The starting design is a nanobody that sets all three CDR loops against a bacterial protein with an Activator of Hsp90 ATPase homologue 1/2-like C-terminal domain. All structures and binding effects here come from computation, not from experiments.

Target sequence: MDFTLTTQIKATPKQIYKSWLSTQRHTKMTGSPAYVSDKVGDIFKAWRGYITGSNIKLEPYNRIVQSWRSSNFEDSESDSQIEVLLSENGEETTLTLNHTNLPESGEHYKEGWEKHYFEPMRQYFEGLNED

Starting nanobody: QVQLQESGGGLVQAGGSLRLSCAASGSGSGMAIVDWDRQAPGKQRELVATIHSAPGTDYADSVKGRFTISRDNAKNTVYLQMNSLKPEDTAVYYCNAVARLSPNRTKQYWGQGTQVTVSS

The two are predicted to dock like this:
């Protein structure tokens, strides 16, 4: 199955892109340990390995394409793919998440993205701007 | 299939040293990110050390300066050198790895664990 989610974040595309691909910033903004890289081909993990994947395509400050797997995937299921698109919109960035090639049981990942990524990211970047 | 085999556990006196090994075998067995976790009786599993493909290691505060994680890519093996061991280091130690099975397929694997017992 496939889905698209959109959110607005009070940060620049550069800030979001660098934080997504930074081990320290990704860990801080989600509140859970991650090991990520800003290099095409590198393997990453997030949420202590609940999520794993690799960097497929990286277009600085604009687009991130990663393979994506959770521990709930069955061994017979291939990785899904995420595409993160960042578009500046005034003082905010529109983040569009295209999640494709999910198992048919993947509907619950929509709520997961909001709860574990979008809401914490909005709070993280708003916190950076308040001081 | 990829299999992880831990070894090097055992009984050691406080202040002693052990070296744990985590060897990967099977098709598609490269290890990109490797953690050592431990679980003591009645406690939650905790992250001890991580090594990843970029130069970088991370350690739990409780083991910094005493434990060193390293890898030998030619042997497809990751090591945990444990020095200045304390009774509170007593636990089952598990390795886990994220490996690439194909260009667009990754998977996390867990070992069976190796017991480390540190006597006073």
């Amino acid at each position: 199955m496939d889905f698209t989610l959109t959110t607005q974040i009070k940060a620049t595309p550069k800030q979001i892109y660098k934080s997504w691909l930074s081990t320290q910033r990704h860990t801080k903004m989600t509140g859970s340990p991650a090991y990520v890289s800003d290099k095409v081909g590198d393997i990453f993990k997030a949420w202590r390995g609940y999520i794993t994947g690799s960097n497929i395509k990286l277009e600085p400050y604009n687009r991130i394409v990663q393979s994506w797997r959770s521990s709930n995937f069955e061994d017979s299921e291939s990785d899904s793919q995420i595409e993160v698109l960042l578009s500046e919109n005034g003082e905010e960035t529109t983040l569009t998440l295209n999640h494709t090639n999910l198992p048919e049981s993947g509907e619950h990942y929509k709520e997961g993205w909001e709860k574990h990524y979008f809401e914490p990211m909005r709070q993280y970047f708003e916190g950076l701007n308040e001081d | 299939q990829v299999q992880l085999q831990e070894s090097g556990g055992g009984l050691v006196q406080a202040g002693g040293s052990l070296r744990l090994s985590c060897a990967a075998s099977g098709s598609g067995s490269g290890m990109a990110i490797v953690d050592w976790d431990r679980q003591a009786p009645g406690k939650q599993r905790e992250l001890v050390a991580t090594i990843h493909s970029a130069p970088g290691t991370d350690y739990a505060d409780s083991v910094k300066g005493r434990f060193t994680i390293s890898r030998d890519n030619a042997k497809n093996t990751v090591y945990l050198q444990m020095n200045s061991l304390k009774p509170e280091d007593t636990a089952v130690y598990y390795c886990n790895a994220v490996a690439r099975l194909s260009p667009n397929r990754t998977k996390q694997y867990w070992g069976q664990g190796t017991q480390v017992t540190v006597s006073s």

Numbering is sequential along each chain, and residues are the binder's unless marked as the target's. CDR1 lies on the target strand from Ile43 to Lys45, and CDR2 rests on target Tyr35. CDR3 follows the target strand from Thr52 to Ser54 and reaches the acidic loop bearing target Asp75 and Asp79.

What happens with phenylalanine in place of both Ile33 and Val98, and glycine in place of Asp35? All three touch target Lys45, the aspartate through a salt bridge.

Prediction: Binding is predicted to weaken, and the pose is uncertain. Lost charge pairing or crowding by the rings could be responsible.

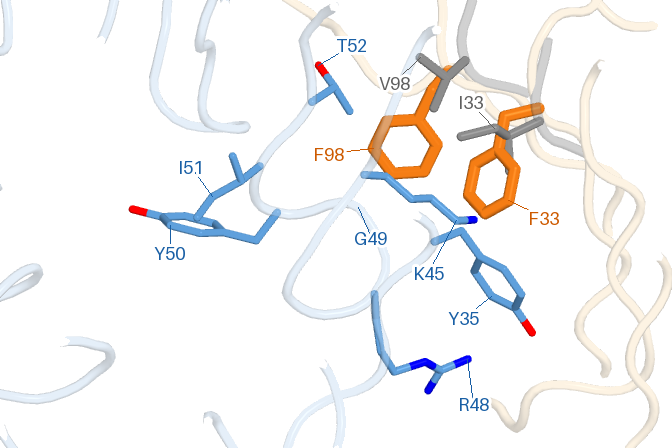
Phenylalanines at 33 and 98 near target Lys45 and Thr52, overlaid on the earlier pose, with old side chains gray, new ones orange and target residues blue. The close-ups each come from a single predicted structure, whose polar contacts are dashed; the discussion ignores those that don't recur across predictions.

How about histidine in place of Asp58 and lysine in place of Arg100? Asp58 hydrogen-bonds to target Tyr35, and Arg100 to target Ser54 and the Gly41 backbone.

Prediction: The pair is predicted to be neutral, so the starting design stays. His58 still leans on target Tyr35 and Lys100 still bonds to target Gly41. The other two hydrogen bonds may be dispensable, or offset by a new salt bridge from Arg105 to target Asp75.

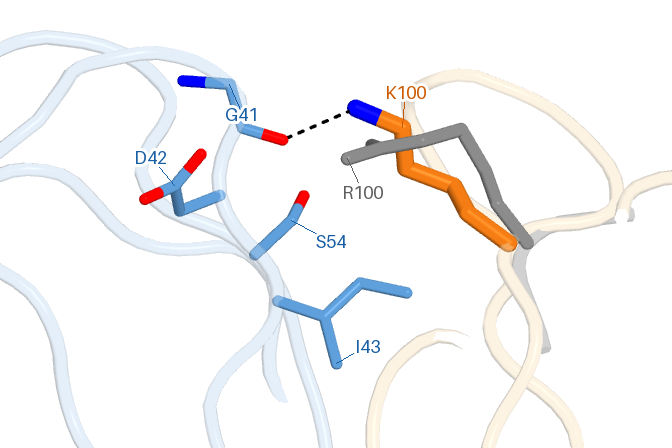
Lysine in place of Arg100, beside target Gly41, Ile43 and Ser54.

What about serine in place of Ala54, tyrosine in place of Asp58 and isoleucine in place of Arg105? Ala54 has no lasting contact, and Asp58 bonds to target Tyr35. Arg105 bonds to the target's Asp75 backbone but sits near its Arg69.

Prediction: Predicted affinity is higher, making this the best design so far. Ser54 hydrogen-bonds to target Asp42, Tyr58 finds no stable partner, and Ile105 only grazes the acidic loop. Removing a positive charge beside target Arg69 may relieve repulsion.

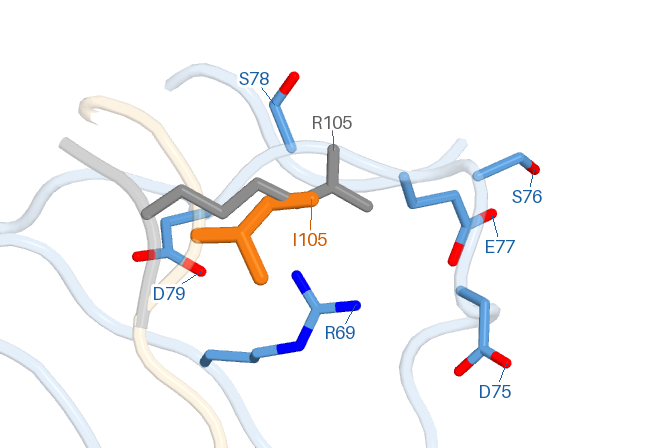
Isoleucine in place of Arg105, near target Arg69, Asp75 and Asp79.

What follows from methionine in place of Ala99 and threonine in place of Asn104? Ala99 makes no regular contact, while Asn104 pairs backbone to backbone with target Asp79.

Prediction: These edits are predicted to stabilize the complex and are kept. Their own contacts are unchanged, though Gln108 gains a hydrogen bond to target Lys45, so any benefit seems indirect.

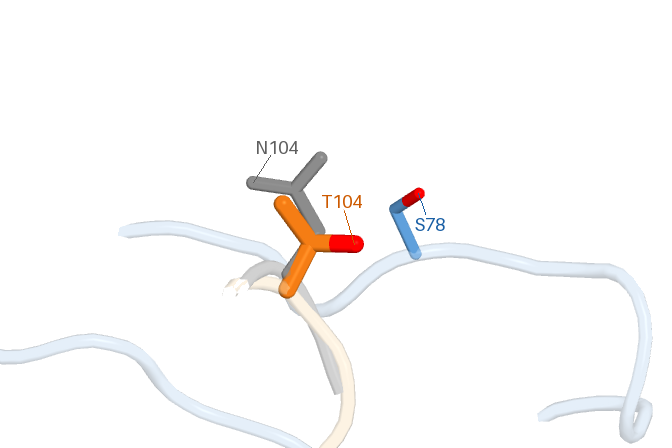
Threonine in place of Asn104, beside target Ser78.

How does the design fare with valine in place of both Ile33 and His52, and asparagine in place of Arg100? Ile33 lies against target Tyr35, Ile43, Phe44 and Lys45. His52 touches target Tyr35, and Arg100 bonds to target Gly41.

Prediction: It is predicted to bind far worse. Val33 loses target Ile43 and Phe44, Val52 hardly reaches target Tyr35, and Asn100 drops the Gly41 bond. The shorter side chains probably leave gaps.

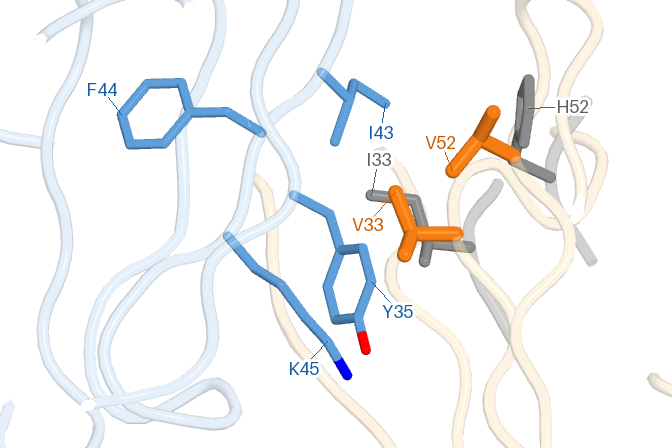
Valines in place of Ile33 and His52, near target Tyr35, Ile43 and Phe44.

Would binding change with leucine in place of His52, threonine in place of Gly56 and serine in place of Gln108? His52 rests on target Tyr35, and Gly56 has no fixed partner. Gln108 bonds to target Lys45 and the Arg48 backbone.

Prediction: The edits are predicted to be beneficial and carry forward. Leu52 and now Tyr58 press on target Tyr35, Ser108 bonds to the target's Gly49 backbone, and Thr56 stays clear. Better cover of the aromatic ring and a compact donor at the loop may both help.

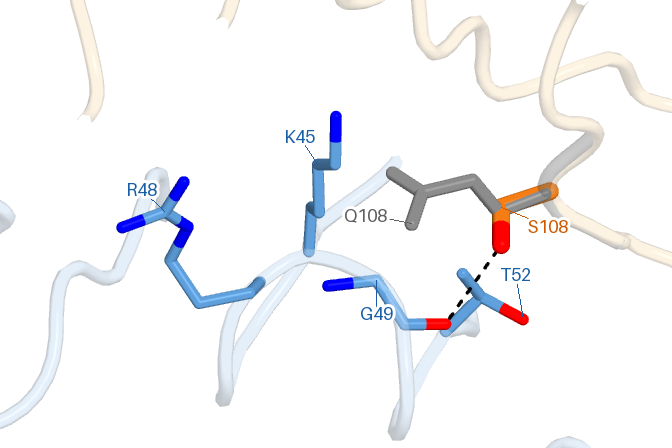
Serine in place of Gln108, near target Lys45, Arg48 and Gly49.

What of alanine in place of Asp35, valine in place of Tyr58 and phenylalanine in place of Ile105? The old residues respectively pair with target Lys45, cover target Tyr35 and skim the acidic loop.

Prediction: Predicted affinity is much lower, with no reliable pose. Alanine cannot form the salt bridge, which is one plausible cause.

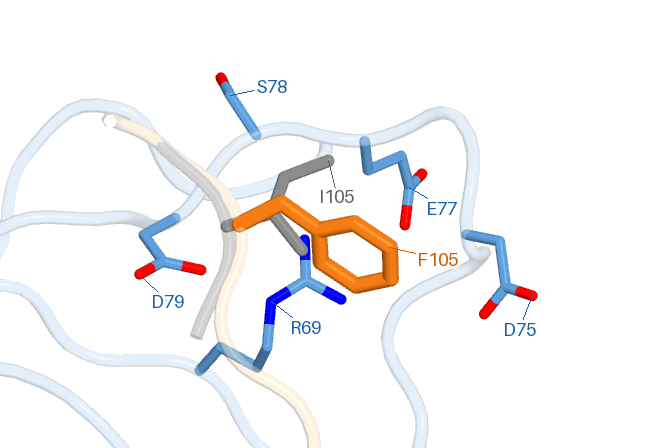
Phenylalanine in place of Ile105, near target Arg69, Asp75 and Asp79.

What comes of threonine in place of Tyr58, isoleucine in place of Arg100 and leucine in place of Lys107? Tyr58 touches target Tyr35, Arg100 bonds to target Gly41, and Lys107 forms a salt bridge with target Asp75.

Prediction: The complex is predicted to be strongly destabilized, and its arrangement is unclear. Hydrocarbon side chains at 100 and 107 cannot supply those polar links, which may explain the loss.

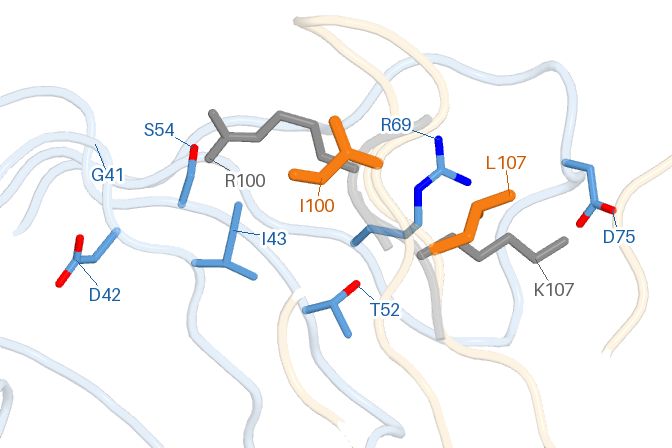
Leucine in place of Lys107 and isoleucine in place of Arg100, near target Gly41, Arg69 and Asp75.

How about serine in place of Ala32, leucine in place of Asp35 and arginine in place of Asn96? Ala32 touches target Ile43, while Asp35 and Asn96 both engage target Lys45.

Prediction: This is predicted to be highly deleterious, and no trustworthy pose emerges. Target Lys45 would lose its acidic partner and gain a positive neighbour, a likely mismatch.

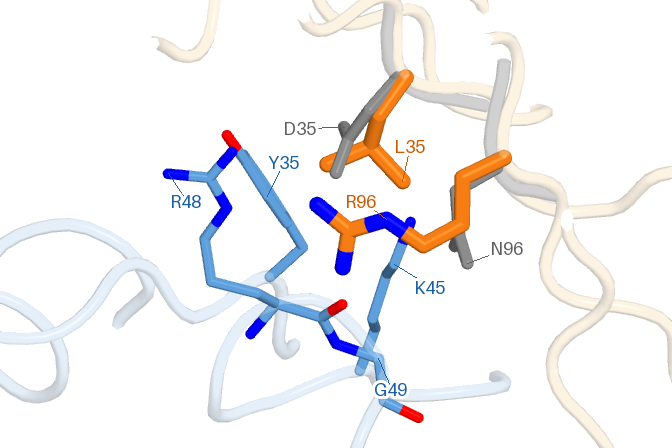
Arginine in place of Asn96 and leucine in place of Asp35, overlaid on the earlier pose near target Lys45 and Arg48.

What happens with glutamine in place of Tyr58, glycine in place of Val98 and leucine in place of Thr106? Tyr58 meets target Tyr35, Val98 meets target Ile43, Lys45 and Thr52, and Thr106 sits against target Ile43 and Gly53.

Prediction: Binding is predicted to weaken sharply. Leu106 retains its backbone bonds, but Gln58 and Gly98 scarcely touch the target, and Arg100 loses target Gly41 and Ile43. The lost packing probably outweighs a few new hydrogen bonds.

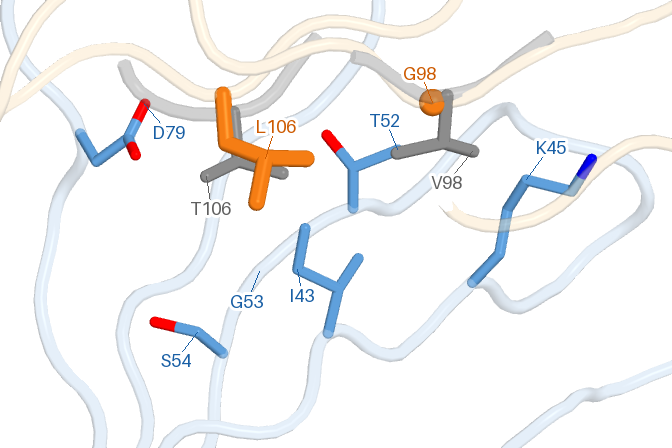
Leucine in place of Thr106 and glycine in place of Val98, near target Ile43, Lys45 and Thr52.

What about lysine in place of both Asp35 and Arg100, and tryptophan in place of Tyr58? The old residues engage target Lys45, Gly41 and Tyr35, respectively.

Prediction: The design is predicted to bind much worse, and its placement is doubtful. Lysine at 100 appeared in a neutral design, so suspicion falls more on the charge reversal facing target Lys45, or on the larger ring.

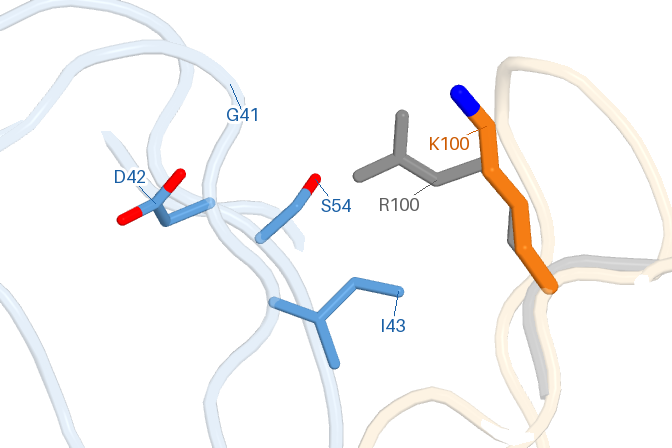
Lysine in place of Arg100, overlaid on the earlier pose near target Gly41 and Ile43.

What results from lysine in place of Ile105 and glutamate in place of Ser108? Ile105 brushes target Arg69 and the acidic loop, and Ser108 bonds to the target's Gly49 backbone.

Prediction: Predicted affinity is far lower, without a dependable pose. Lysine may restore repulsion with target Arg69, and glutamate cannot donate a hydrogen bond as serine does.

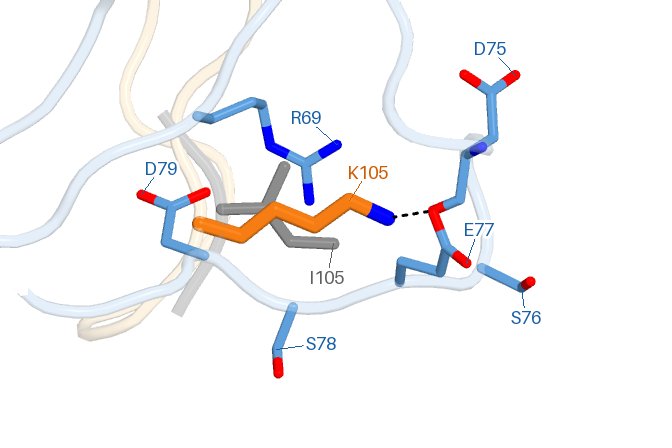
Lysine in place of Ile105, near target Arg69, Asp75 and Glu77.

How does the design respond to alanine in place of both Ser29 and Val98, and isoleucine in place of Leu101? Only Val98 has steady contacts, with target Ile43, Lys45 and Thr52.

Prediction: The edits are predicted to strengthen binding and are retained. Ala98 touches just target Lys45, with which Ile33 and Asn96 gain backbone hydrogen bonds. A smaller side chain may let the backbones approach, although the glycine design gained the same bonds and fared badly.

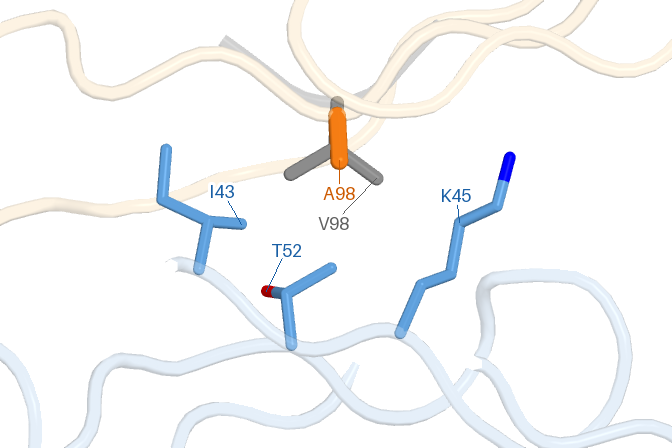
Alanine in place of Val98, near target Ile43, Lys45 and Thr52.

What of isoleucine in place of Thr50 and asparagine in place of Tyr58? Thr50 hydrogen-bonds to target Tyr35, and Tyr58 lies against target Thr23 and Tyr35.

Prediction: This pair is predicted to be deleterious. Ile50 touches target Tyr35 without the hydrogen bond, while Asn58 and Leu52 lose contact with it. The cluster around that ring seems to loosen.

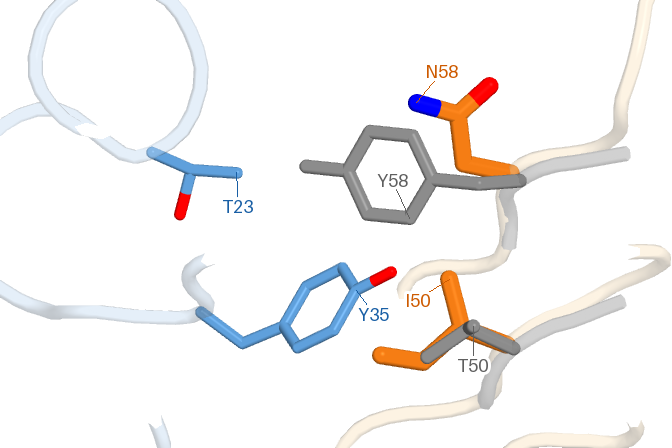
Isoleucine in place of Thr50 and asparagine in place of Tyr58, near target Thr23 and Tyr35.

What follows from leucine in place of Met31 and glutamate in place of Ala32? Met31 has no consistent contact, and Ala32 touches target Ile43.

Prediction: The design is predicted to bind better and becomes the best so far. Glu32 still touches target Ile43, Leu31 stays clear, and Lys107 regains contact with target Arg69. These contacts do not clearly explain the gain.

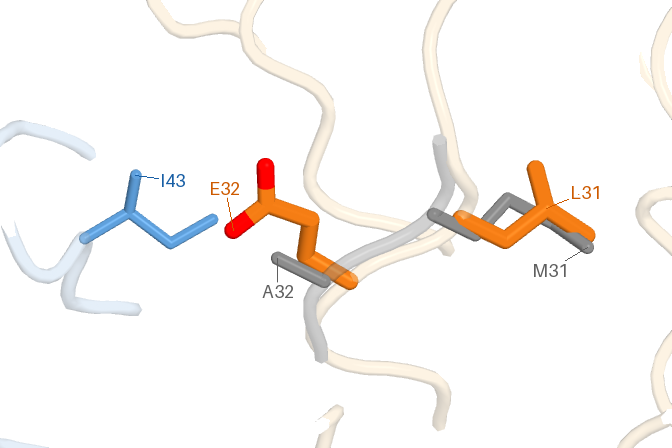
Glutamate in place of Ala32 and leucine in place of Met31, near target Ile43.

How about tyrosine in place of Val34, arginine in place of Asn96 and glycine in place of Ser108? Val34 grazes target Lys45, Asn96 hydrogen-bonds to it, and Ser108 bonds to target Gly49.

Prediction: The edits are predicted to destabilize the complex greatly, leaving the pose unresolved. Arginine may again repel target Lys45, and glycine lacks serine's hydroxyl.

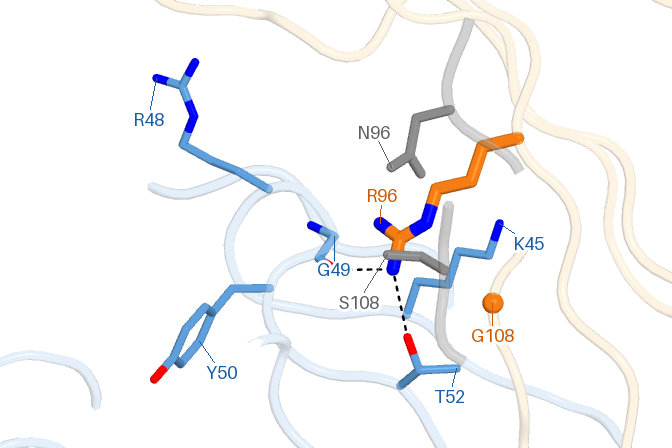
Arginine in place of Asn96 and glycine in place of Ser108, near target Lys45, Arg48 and Gly49.

What happens with isoleucine in place of Asp35 and lysine in place of Arg100? Asp35 pairs with target Lys45, and Arg100 bonds to the target's Gly41 backbone.

Prediction: Binding is predicted to be far weaker. Ile35 touches target Tyr35 and Lys45, while Lys100 only skims target Gly41. Nonpolar contact apparently cannot replace the salt bridge, though both edits may contribute.

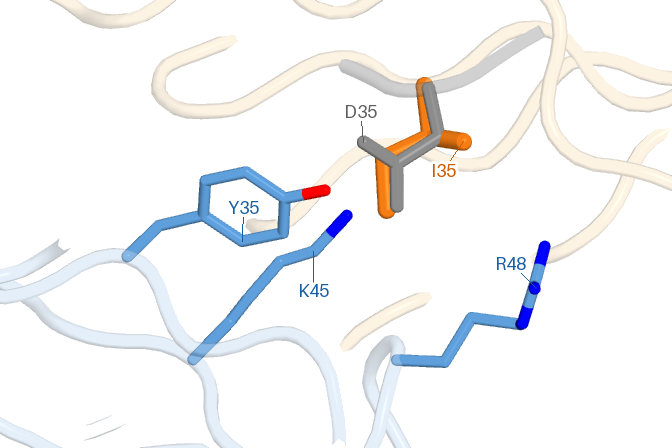
Isoleucine in place of Asp35, near target Tyr35, Lys45 and Arg48.

The best design overall is the one that added Leu31 and Glu32 to the edits already kept. It is predicted to bind far better than the start, with a confidently modelled interface.

Final nanobody: QVQLQESGGGLVQAGGSLRLSCAASGSGAGLEIVDWDRQAPGKQRELVATILSSPTTYYADSVKGRFTISRDNAKNTVYLQMNSLKPEDTAVYYCNAAMRISPTITKSYWGQGTQVTVSS

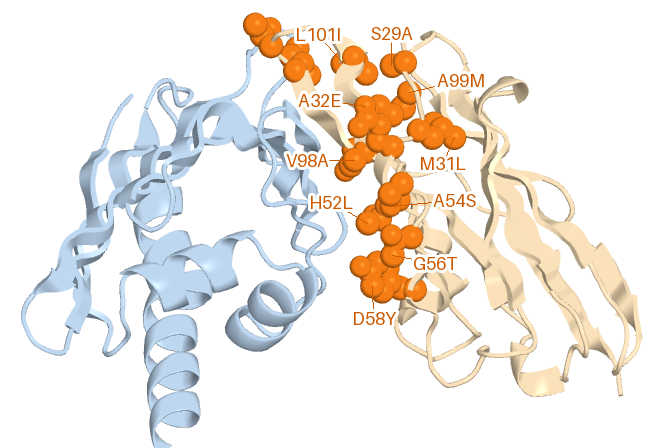
The final complex, with the target pale blue, the binder pale orange and side chains that differ from the start as orange spheres.

The predictions favor a binder built around target Lys45, with Asp35 for the salt bridge, Asn96 for hydrogen bonds, Ile33 for packing and a small alanine at 98. Every design replacing Asp35 is predicted to bind worse, though always alongside other edits. Framework Asp37 adds a salt bridge to target Arg48. Around target Tyr35, they favor the hydroxyl of Thr50 and the nonpolar surfaces of Leu52 and Tyr58.

Along CDR3, they favor a long donor at 100 for target Gly41, backbone bonds from Thr104 and Thr106, an uncharged aliphatic residue at 105, Lys107 opposite target Asp75, and a small hydroxyl at 108 for target Gly49. They argue against positive charge at 35, 96 or 105, and against leaving gaps around target Tyr35 and Ile43.